# A nanobody interface with a phosphotyrosine protein phosphatase I domain

The target is a phosphotyrosine protein phosphatase I domain-containing protein from a Syntrophobacteraceae bacterium.

Target sequence: MDEVQRKILFVCYGNACRSIMAEALARHYLGSSIQAASAGIAPLGHIPENTLLVLEELEVPSMGLHSKSIDAVPLDRFDCIINLSDMPLQAFIPRRFHDKVVDCHIQDPFGGSLDTYRKTRDLIEQVITNKLSGW

Starting nanobody, numbered sequentially along the chain: EVQLVESGGGLVQAGGSLRLSCAASGSTDGIEIMRWYRQAPGKQRELVASIDDEGIIYYVDSVKGRFTISRDNAENTLYLQMNSLKPEDTAVYYCWDIVDGPDIKTYWGQGTQVTVSS

Co-folded model of the target and the binder:
């Protein structure tokens, strides 16, 4: 029986909040059916404490997560690229990957309260569990 | 392989203007996206502006309305017109591109210094 794991890349602006949460949540809930990674258009270079705290509140592992540039990611290896930012991702990646892009804008919590981070986490969790489980 | 060489940096008073250029040479077929980044002392390198070969443009908020990115696809040259310069624009400015081939490759220039005095 052939078992094909879909490879999904989550992208936001900084790869510090939204796409980090998405990678962690997807790995946690769907890790038997997908391989998740994340990247940023302009990576922050570190993960804010609030991002890690809100994952820890749900006992979602965050080991191995780090902020990295979409330019360092082998886009040809992914089946789907989820754009969590409000930016036109097409301006940042080669045309042959544009058909892989699915826009799913989530408001950037950066600079907000811990509660803002929790709301972002919960919305991403809903996207992961409700919309991506059938991929 | 692509080589990127920036020019046009220098010292300018606040409120002034500079025009940066970046010449791409080598195996330049397949250059799709070109960008300007900048790195101020002690800070992470940050995106400034991006343009693709069809003229789709993005600017970060801090430079919108003051900077204009453009490119000449025939000469594979990238430009950044910087107006109304502020001391916080002081940085080394880097040219970057991505080449779409059998493997995706990205290239950086060596950078050009822009210093804006108050």
């Amino acid at each position: 029986m052939d078992e094909v794991q879909r490879k999904i890349l989550f992208v936001c602006y900084g790869n510090a909040c939204r796409s980090i949460m998405a990678e962690a949540l997807a790995r946690h809930y769907l890790g038997s059916s997908i391989q998740a990674a994340s990247a940023g258009i302009a990576p922050l270079g570190h993960i804010p404490e609030n991002t890690l705290l809100v994952l820890e509140e749900l006992e979602v592992p965050s080991m191995g997560l780090h902020s990295k540039s979409i330019d360092a990611v082998p886009l040809d290896r992914f089946d789907c690229i989820i754009n969590l930012s409000d930016m036109p991702l097409q301006a940042f990646i080669p045309r042959r990957f544009h058909d892989k892009v699915v826009d799913c804008h989530i408001q950037d919590p950066f600079g907000g309260s811990l509660d803002t981070y929790r709301k972002t986490r919960d919305l991403i969790e809903q996207v992961i569990t409700n919309k991506l489980s059938g991929w | 392989e692509v080589q990127l060489v920036e020019s046009g940096g220098g010292l300018v008073q606040a409120g002034g203007s500079l025009r940066l250029s970046c010449a791409a040479s080598g195996s330049t077929d397949g250059i799709e996206i070109m960008r300007w980044y900048r790195q101020a002392p002690g800070k992470q390198r940050e995106l400034v502006a991006s343009i693709d070969d069809e003229g789709i443009i993005y600017y970060v908020d801090s430079v919108k309305g003051r900077f204009t990115i453009s490119r000449d696809n025939a000469e594979n040259t990238l430009y950044l017109q910087m107006n109304s310069l502020k001391p916080e624009d002081t940085a080394v400015y880097y040219c970057w591109d991505i080449v779409d081939g059998p493997d995706i490759k990205t290239y950086w220039g060596q950078g050009t210094q822009v210093t804006v005095s108050s």

All structures and binding effects here are computed estimates that only experiments could confirm.

## The CDR loops facing target D71, F92 and R95

Each trial modifies the parent sequence, the best binder so far. Against the initial parent sequence, R35K in CDR1 is predicted to leave a poorer binder. The arginine forms a salt bridge with target D71, hydrogen-bonds to the backbone of target F92 and rests against that residue. The lysine variant cannot be placed reliably on the target. Lysine keeps the charge, so arginine's longer reach and broad guanidinium group probably matter too.

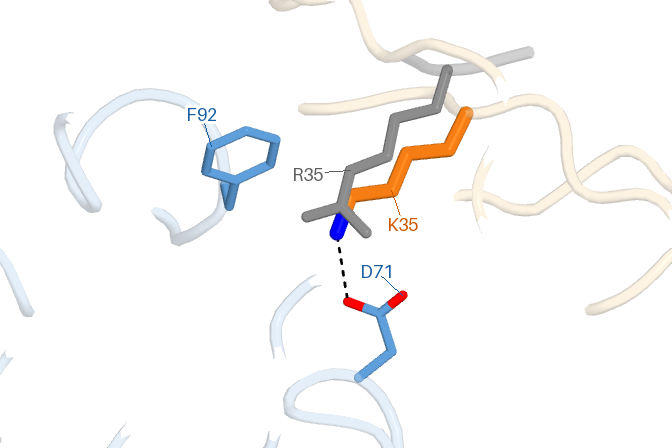
R35K beside target D71 and F92, with the old side chain gray, the new one orange and target residues blue. The close-ups each come from a single predicted structure, whose polar contacts are dashed; only those that persist from model to model count as bonds in the text.

Applied to the parent sequence, D53E and Y58H in CDR2 are together predicted to be binding-neutral. E53 preserves the salt bridge to target R95. H58 keeps the tyrosine's contacts with target M87 and F92 and adds a hydrogen bond to target Y13, while binder L47 and I56 reach target A42 and A91, respectively. The extra contacts bring no net advantage, and neither replacement is kept.

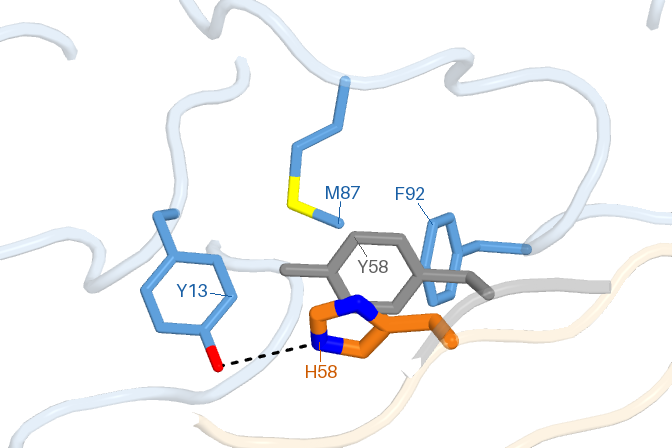
Y58H with target Y13, M87 and F92.

For the CDR3 variant P102W, the computed result is a loss of binding relative to the parent sequence. The proline only grazes target R96, and the tryptophan variant has no dependable docked structure. So faint a contact does not explain the loss; proline may instead help shape the loop.

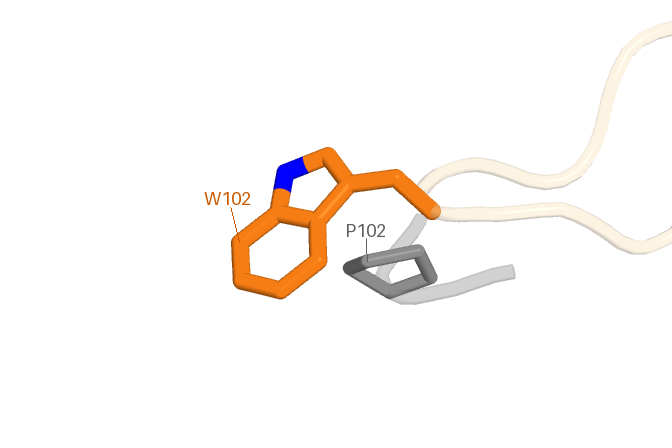
P102W, with no target residue close enough to draw.

With I104G, also in CDR3, predicted binding goes down. The isoleucine lies against target P94, R96 and F97, whereas the glycine variant's placement is uncertain. Removing the side chain probably gives up nonpolar contact and loosens the loop.

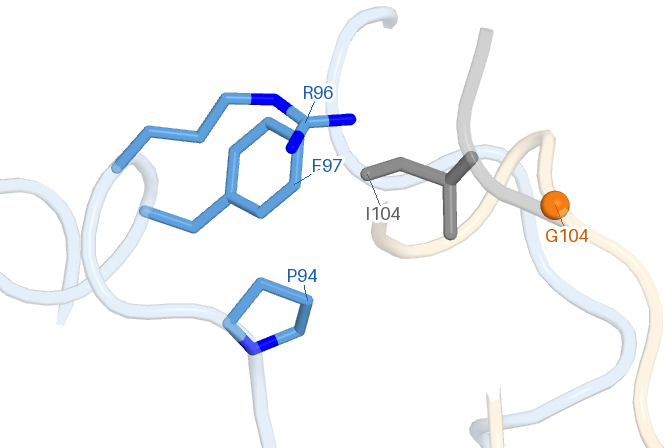
I104G with target P94, R96 and F97.

With D53N in CDR2, the binder appears in the model to hold the target less tightly. The aspartate pairs with target R95, and no trustworthy complex emerges for the asparagine variant. The two side chains are similar in size, which points to the lost charge.

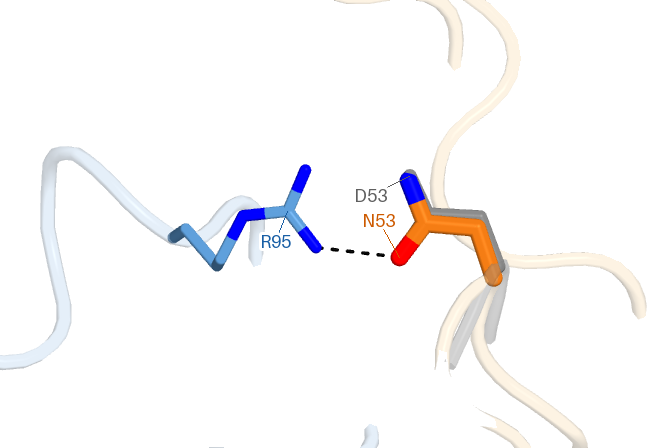
D53N beside target R95.

Against the parent sequence, Y58F in CDR2 with I98A in CDR3 is predicted to leave a much poorer binder. Y58 originally meets target M87 and F92, and I98 meets target P94; the variant's position is unresolved. A hydroxyl group and most of a nonpolar side chain disappear together, so neither replacement can be singled out.

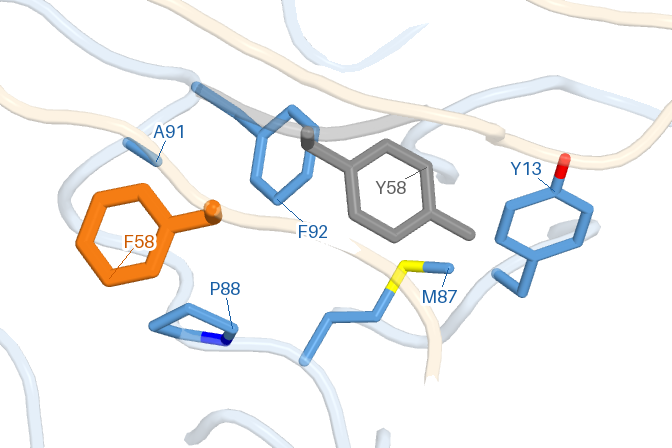
Y58F with target Y13, M87, P88, A91 and F92.

## CDR3 and the neighboring CDR1

Applied to the parent sequence, D103P in CDR3 is computed to be binding-neutral. The aspartate merely brushes target R96, and the proline makes no lasting contact. This charge seems dispensable, and the parent sequence stands.

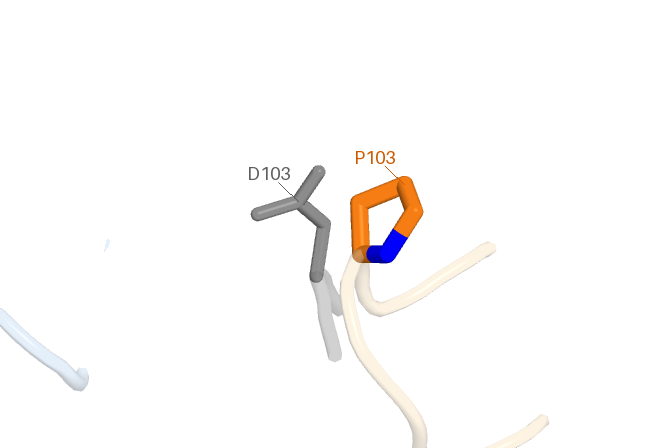
D103P, with no target residue near enough to show.

For W96N in CDR3, the predicted result is a gain in binding over the parent sequence. The tryptophan presses against target D71, which the asparagine scarcely reaches. Binder T106 now contacts that aspartate, and binder Y37 gains a hydrogen bond to the backbone of target I41, although binder R35 loses its bond to the target F92 backbone. A small polar side chain may suit the neighborhood of a carboxylate better than a bulky ring. W96N joins the parent sequence.

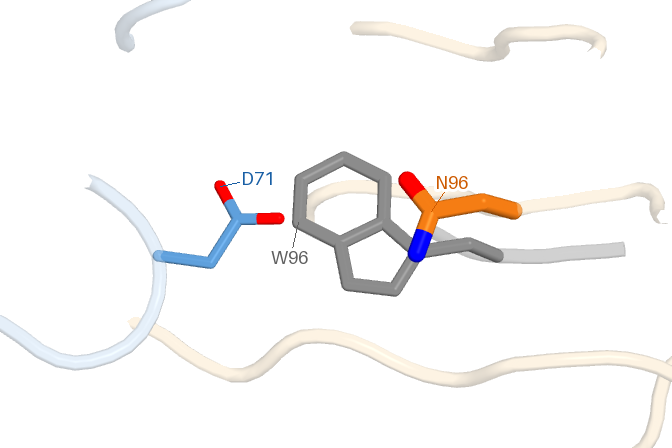
W96N beside target D71.

With I33V in CDR1, predicted binding goes down. Isoleucine nestles against target F92 and I93, but valine manages only a light touch on target A91. Being shorter by a methylene group apparently costs it the nonpolar patch.

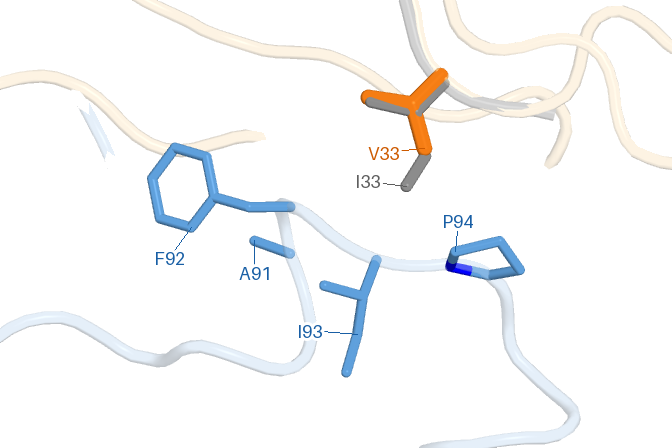
I33V with target A91, F92, I93 and P94.

With D100L in CDR3, the modelled binder appears to hold the target far less tightly. The aspartate lies against target P94 and R96 and forms a salt bridge with the latter. The leucine variant cannot be docked with any certainty. Leucine could offer nonpolar contact, but it has no charge to complement the arginine.

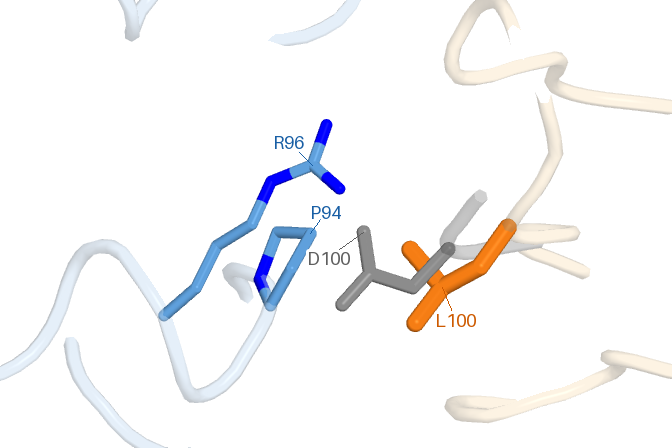
D100L with target P94 and R96.

Against the parent sequence, I104Y in CDR3 is predicted to leave binding about unchanged. The isoleucine here contacts target P94 and F97; tyrosine keeps P94 and exchanges F97 for target L75. Taken with the glycine result, this suggests that the position needs nonpolar bulk but accepts different shapes. I104 stays.

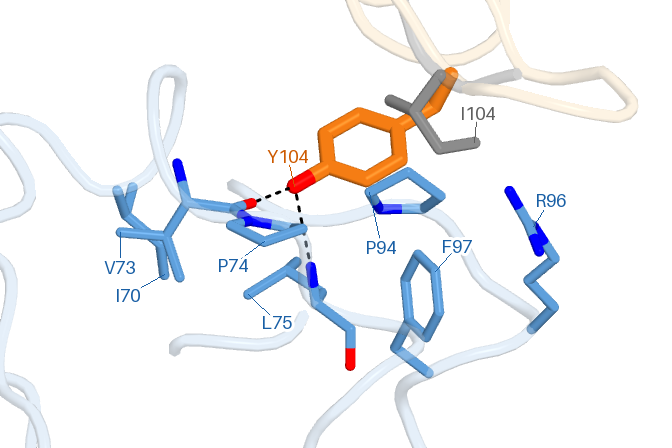
I104Y among target residues including L75, P94, R96 and F97.

Applied to the parent sequence, D103E is predicted to be binding-neutral. Neither acid maintains contact with the target. Like the proline trial, this suggests a tolerant CDR3 position outside the interface, and D103 remains.

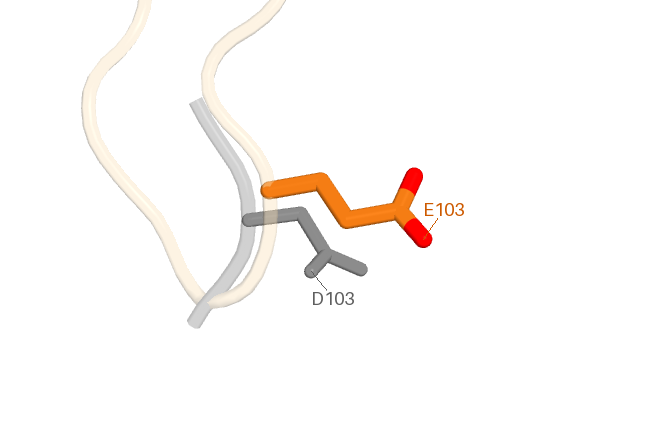
D103E, with no target residue within drawing range.

## The acidic residues facing target R95 and R96

For the variant combining D53E in CDR2 and D100N in CDR3, the computed result is a large loss of binding relative to the parent sequence. The original aspartates pair with target R95 and R96, respectively, and the variant yields no credible complex. D100N is the likelier cause, since it removes a charge and E53 is tolerated alongside H58, but the trial does not isolate it.

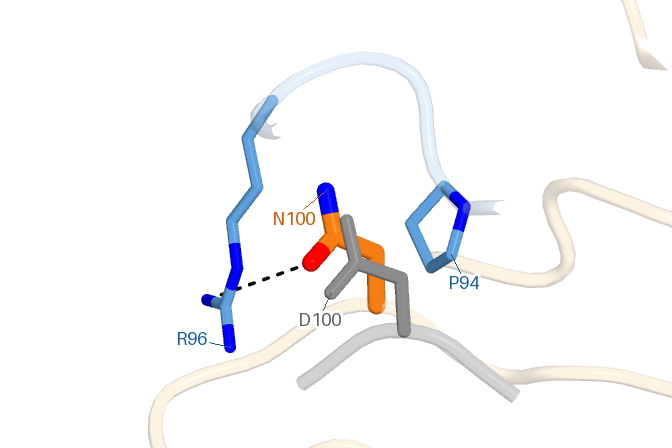
D100N with target P94 and R96.

When D53N is tried again, now on the parent sequence carrying N96, predicted binding goes down sharply. The salt bridge to target R95 becomes a hydrogen bond, and binder E32 loses its packing against the same arginine. A neutral amide thus seems a poor substitute for the carboxylate in either background.

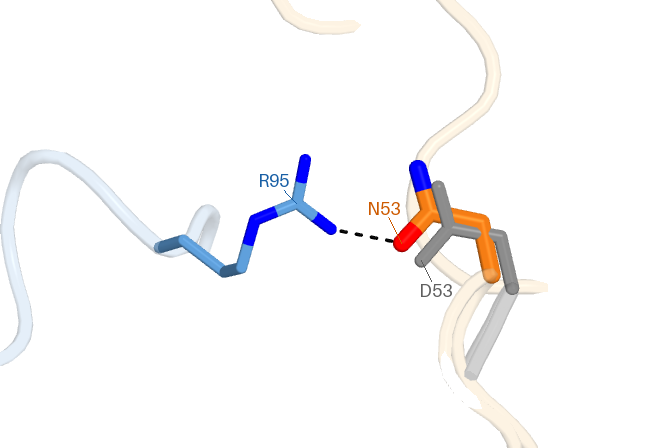
D53N and target R95.

## CDR2 and CDR3 around target A91 and F92

With Y58A in CDR2, the binder is predicted to hold the target far more tightly. The tyrosine contacts target M87, P88 and F92, and alanine retains P88 and F92. Binder I33 now reaches target A91, and binder I56 meets target P88 and A91. Hydrogen bonds from binder Y37 to the target I41 backbone and from the binder G101 backbone to target R96 are lost.

Removing the ring may let neighboring nonpolar side chains settle closer, outweighing those bonds. Histidine, which keeps a ring, gives no such benefit in its paired trial. Y58A is carried into the parent sequence.

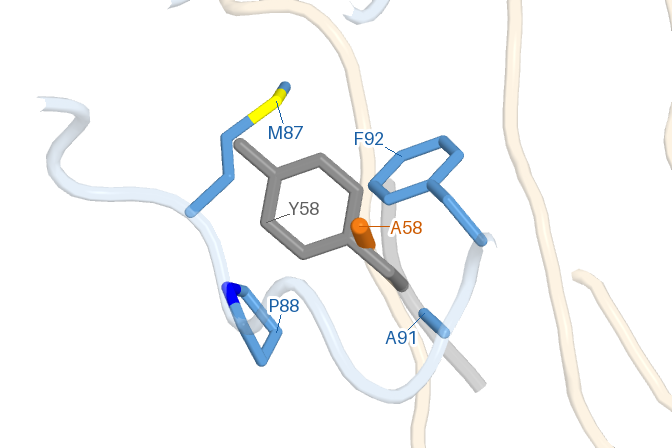
Y58A with target M87, P88, A91 and F92.

Against this parent sequence, S50N in CDR2 is predicted to leave a much poorer binder. Serine and asparagine both hydrogen-bond to the backbone of target A91 and lie against target F92, and binder D52 even gains contact with target A91. The contacts do not explain the loss, though the larger amide may fit awkwardly.

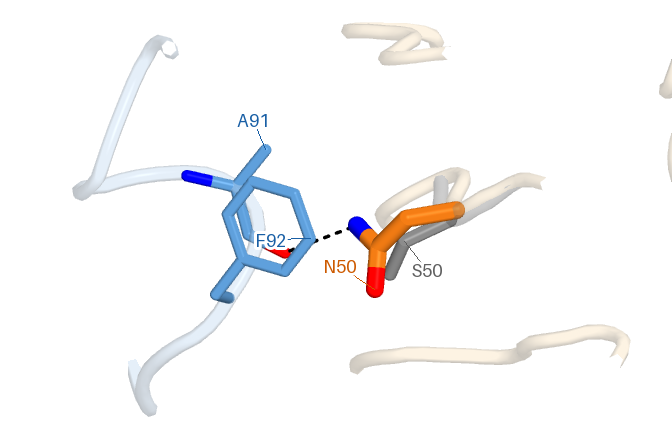
S50N with target A91 and F92.

Applied to the parent sequence, A58W in CDR2 with I98Y in CDR3 strongly disfavors predicted binding. A58 sits against target P88 and F92, while I98 now only skims target D71, F92 and P94. The variant has no reliable binding arrangement. Crowding by either new ring is plausible, but their effects cannot be separated.

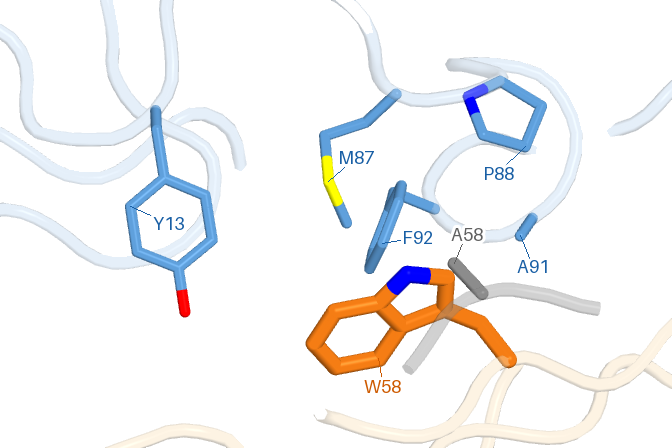
A58W with target Y13, M87, P88, A91 and F92.

For the variant combining D52S in CDR2 and I98L in CDR3, the predicted result is a gain in binding over the parent sequence. Position 52 stays peripheral, trading faint contacts with target Q90 and H98 for equally faint ones with Q90 and A91. L98 rests against target P94, which the isoleucine only skims. The binder G101 backbone regains its hydrogen bond to target R96, while binder E32 loses its salt bridge to target R95. Leucine's different branching may improve the fit, but the credit belongs to the pair, and both are kept.

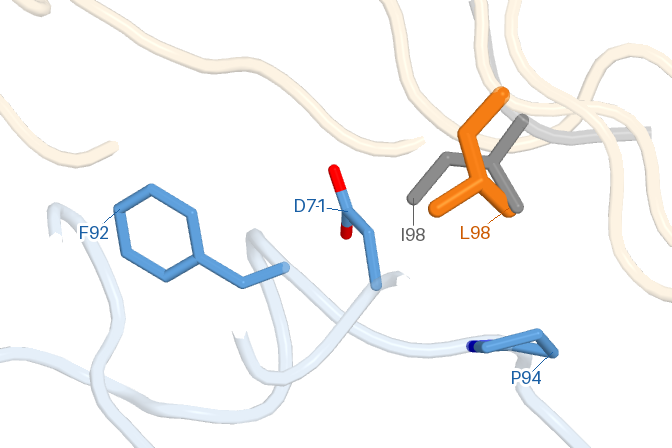
I98L with target D71, F92 and P94.

## The assembled interface

The best design carries D52S, Y58A, W96N and I98L. It is predicted to bind far better than the starting nanobody, with a confidently modelled interface.

Final sequence: EVQLVESGGGLVQAGGSLRLSCAASGSTDGIEIMRWYRQAPGKQRELVASISDEGIIAYVDSVKGRFTISRDNAENTLYLQMNSLKPEDTAVYYCNDLVDGPDIKTYWGQGTQVTVSS

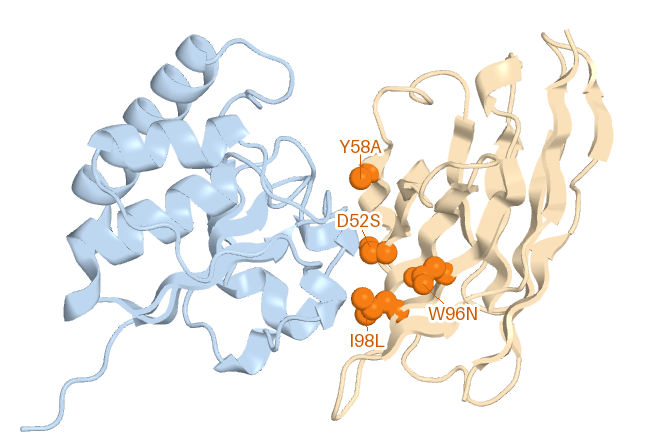
The final complex, with the target pale blue, the binder pale orange and side chains that differ from the start as orange spheres.

The predictions favor complementary charges around a nonpolar patch. Binder R35 pairs with target D71, binder D53 and E54 with target R95, and binder D100 with target R96. Position 35 does better with arginine than lysine, and positions 53 and 100 with an acid than the neutral residues tried.

The patch, spanning target P88, A91, F92, I93, P94 and F97, is covered by binder I33, L47, I56, A58, L98 and I104. Here the predictions favor isoleucine over valine at 33, substantial nonpolar bulk at 104, and small side chains at 50 and 58. They also favor asparagine over tryptophan at 96, and L98 in combination with S52. Position 103 tolerates change. The predictions argue against neutralizing the interface acids, shortening I33, stripping I104, enlarging S50, replacing P102 with tryptophan, or introducing large rings at 58 and 98 together.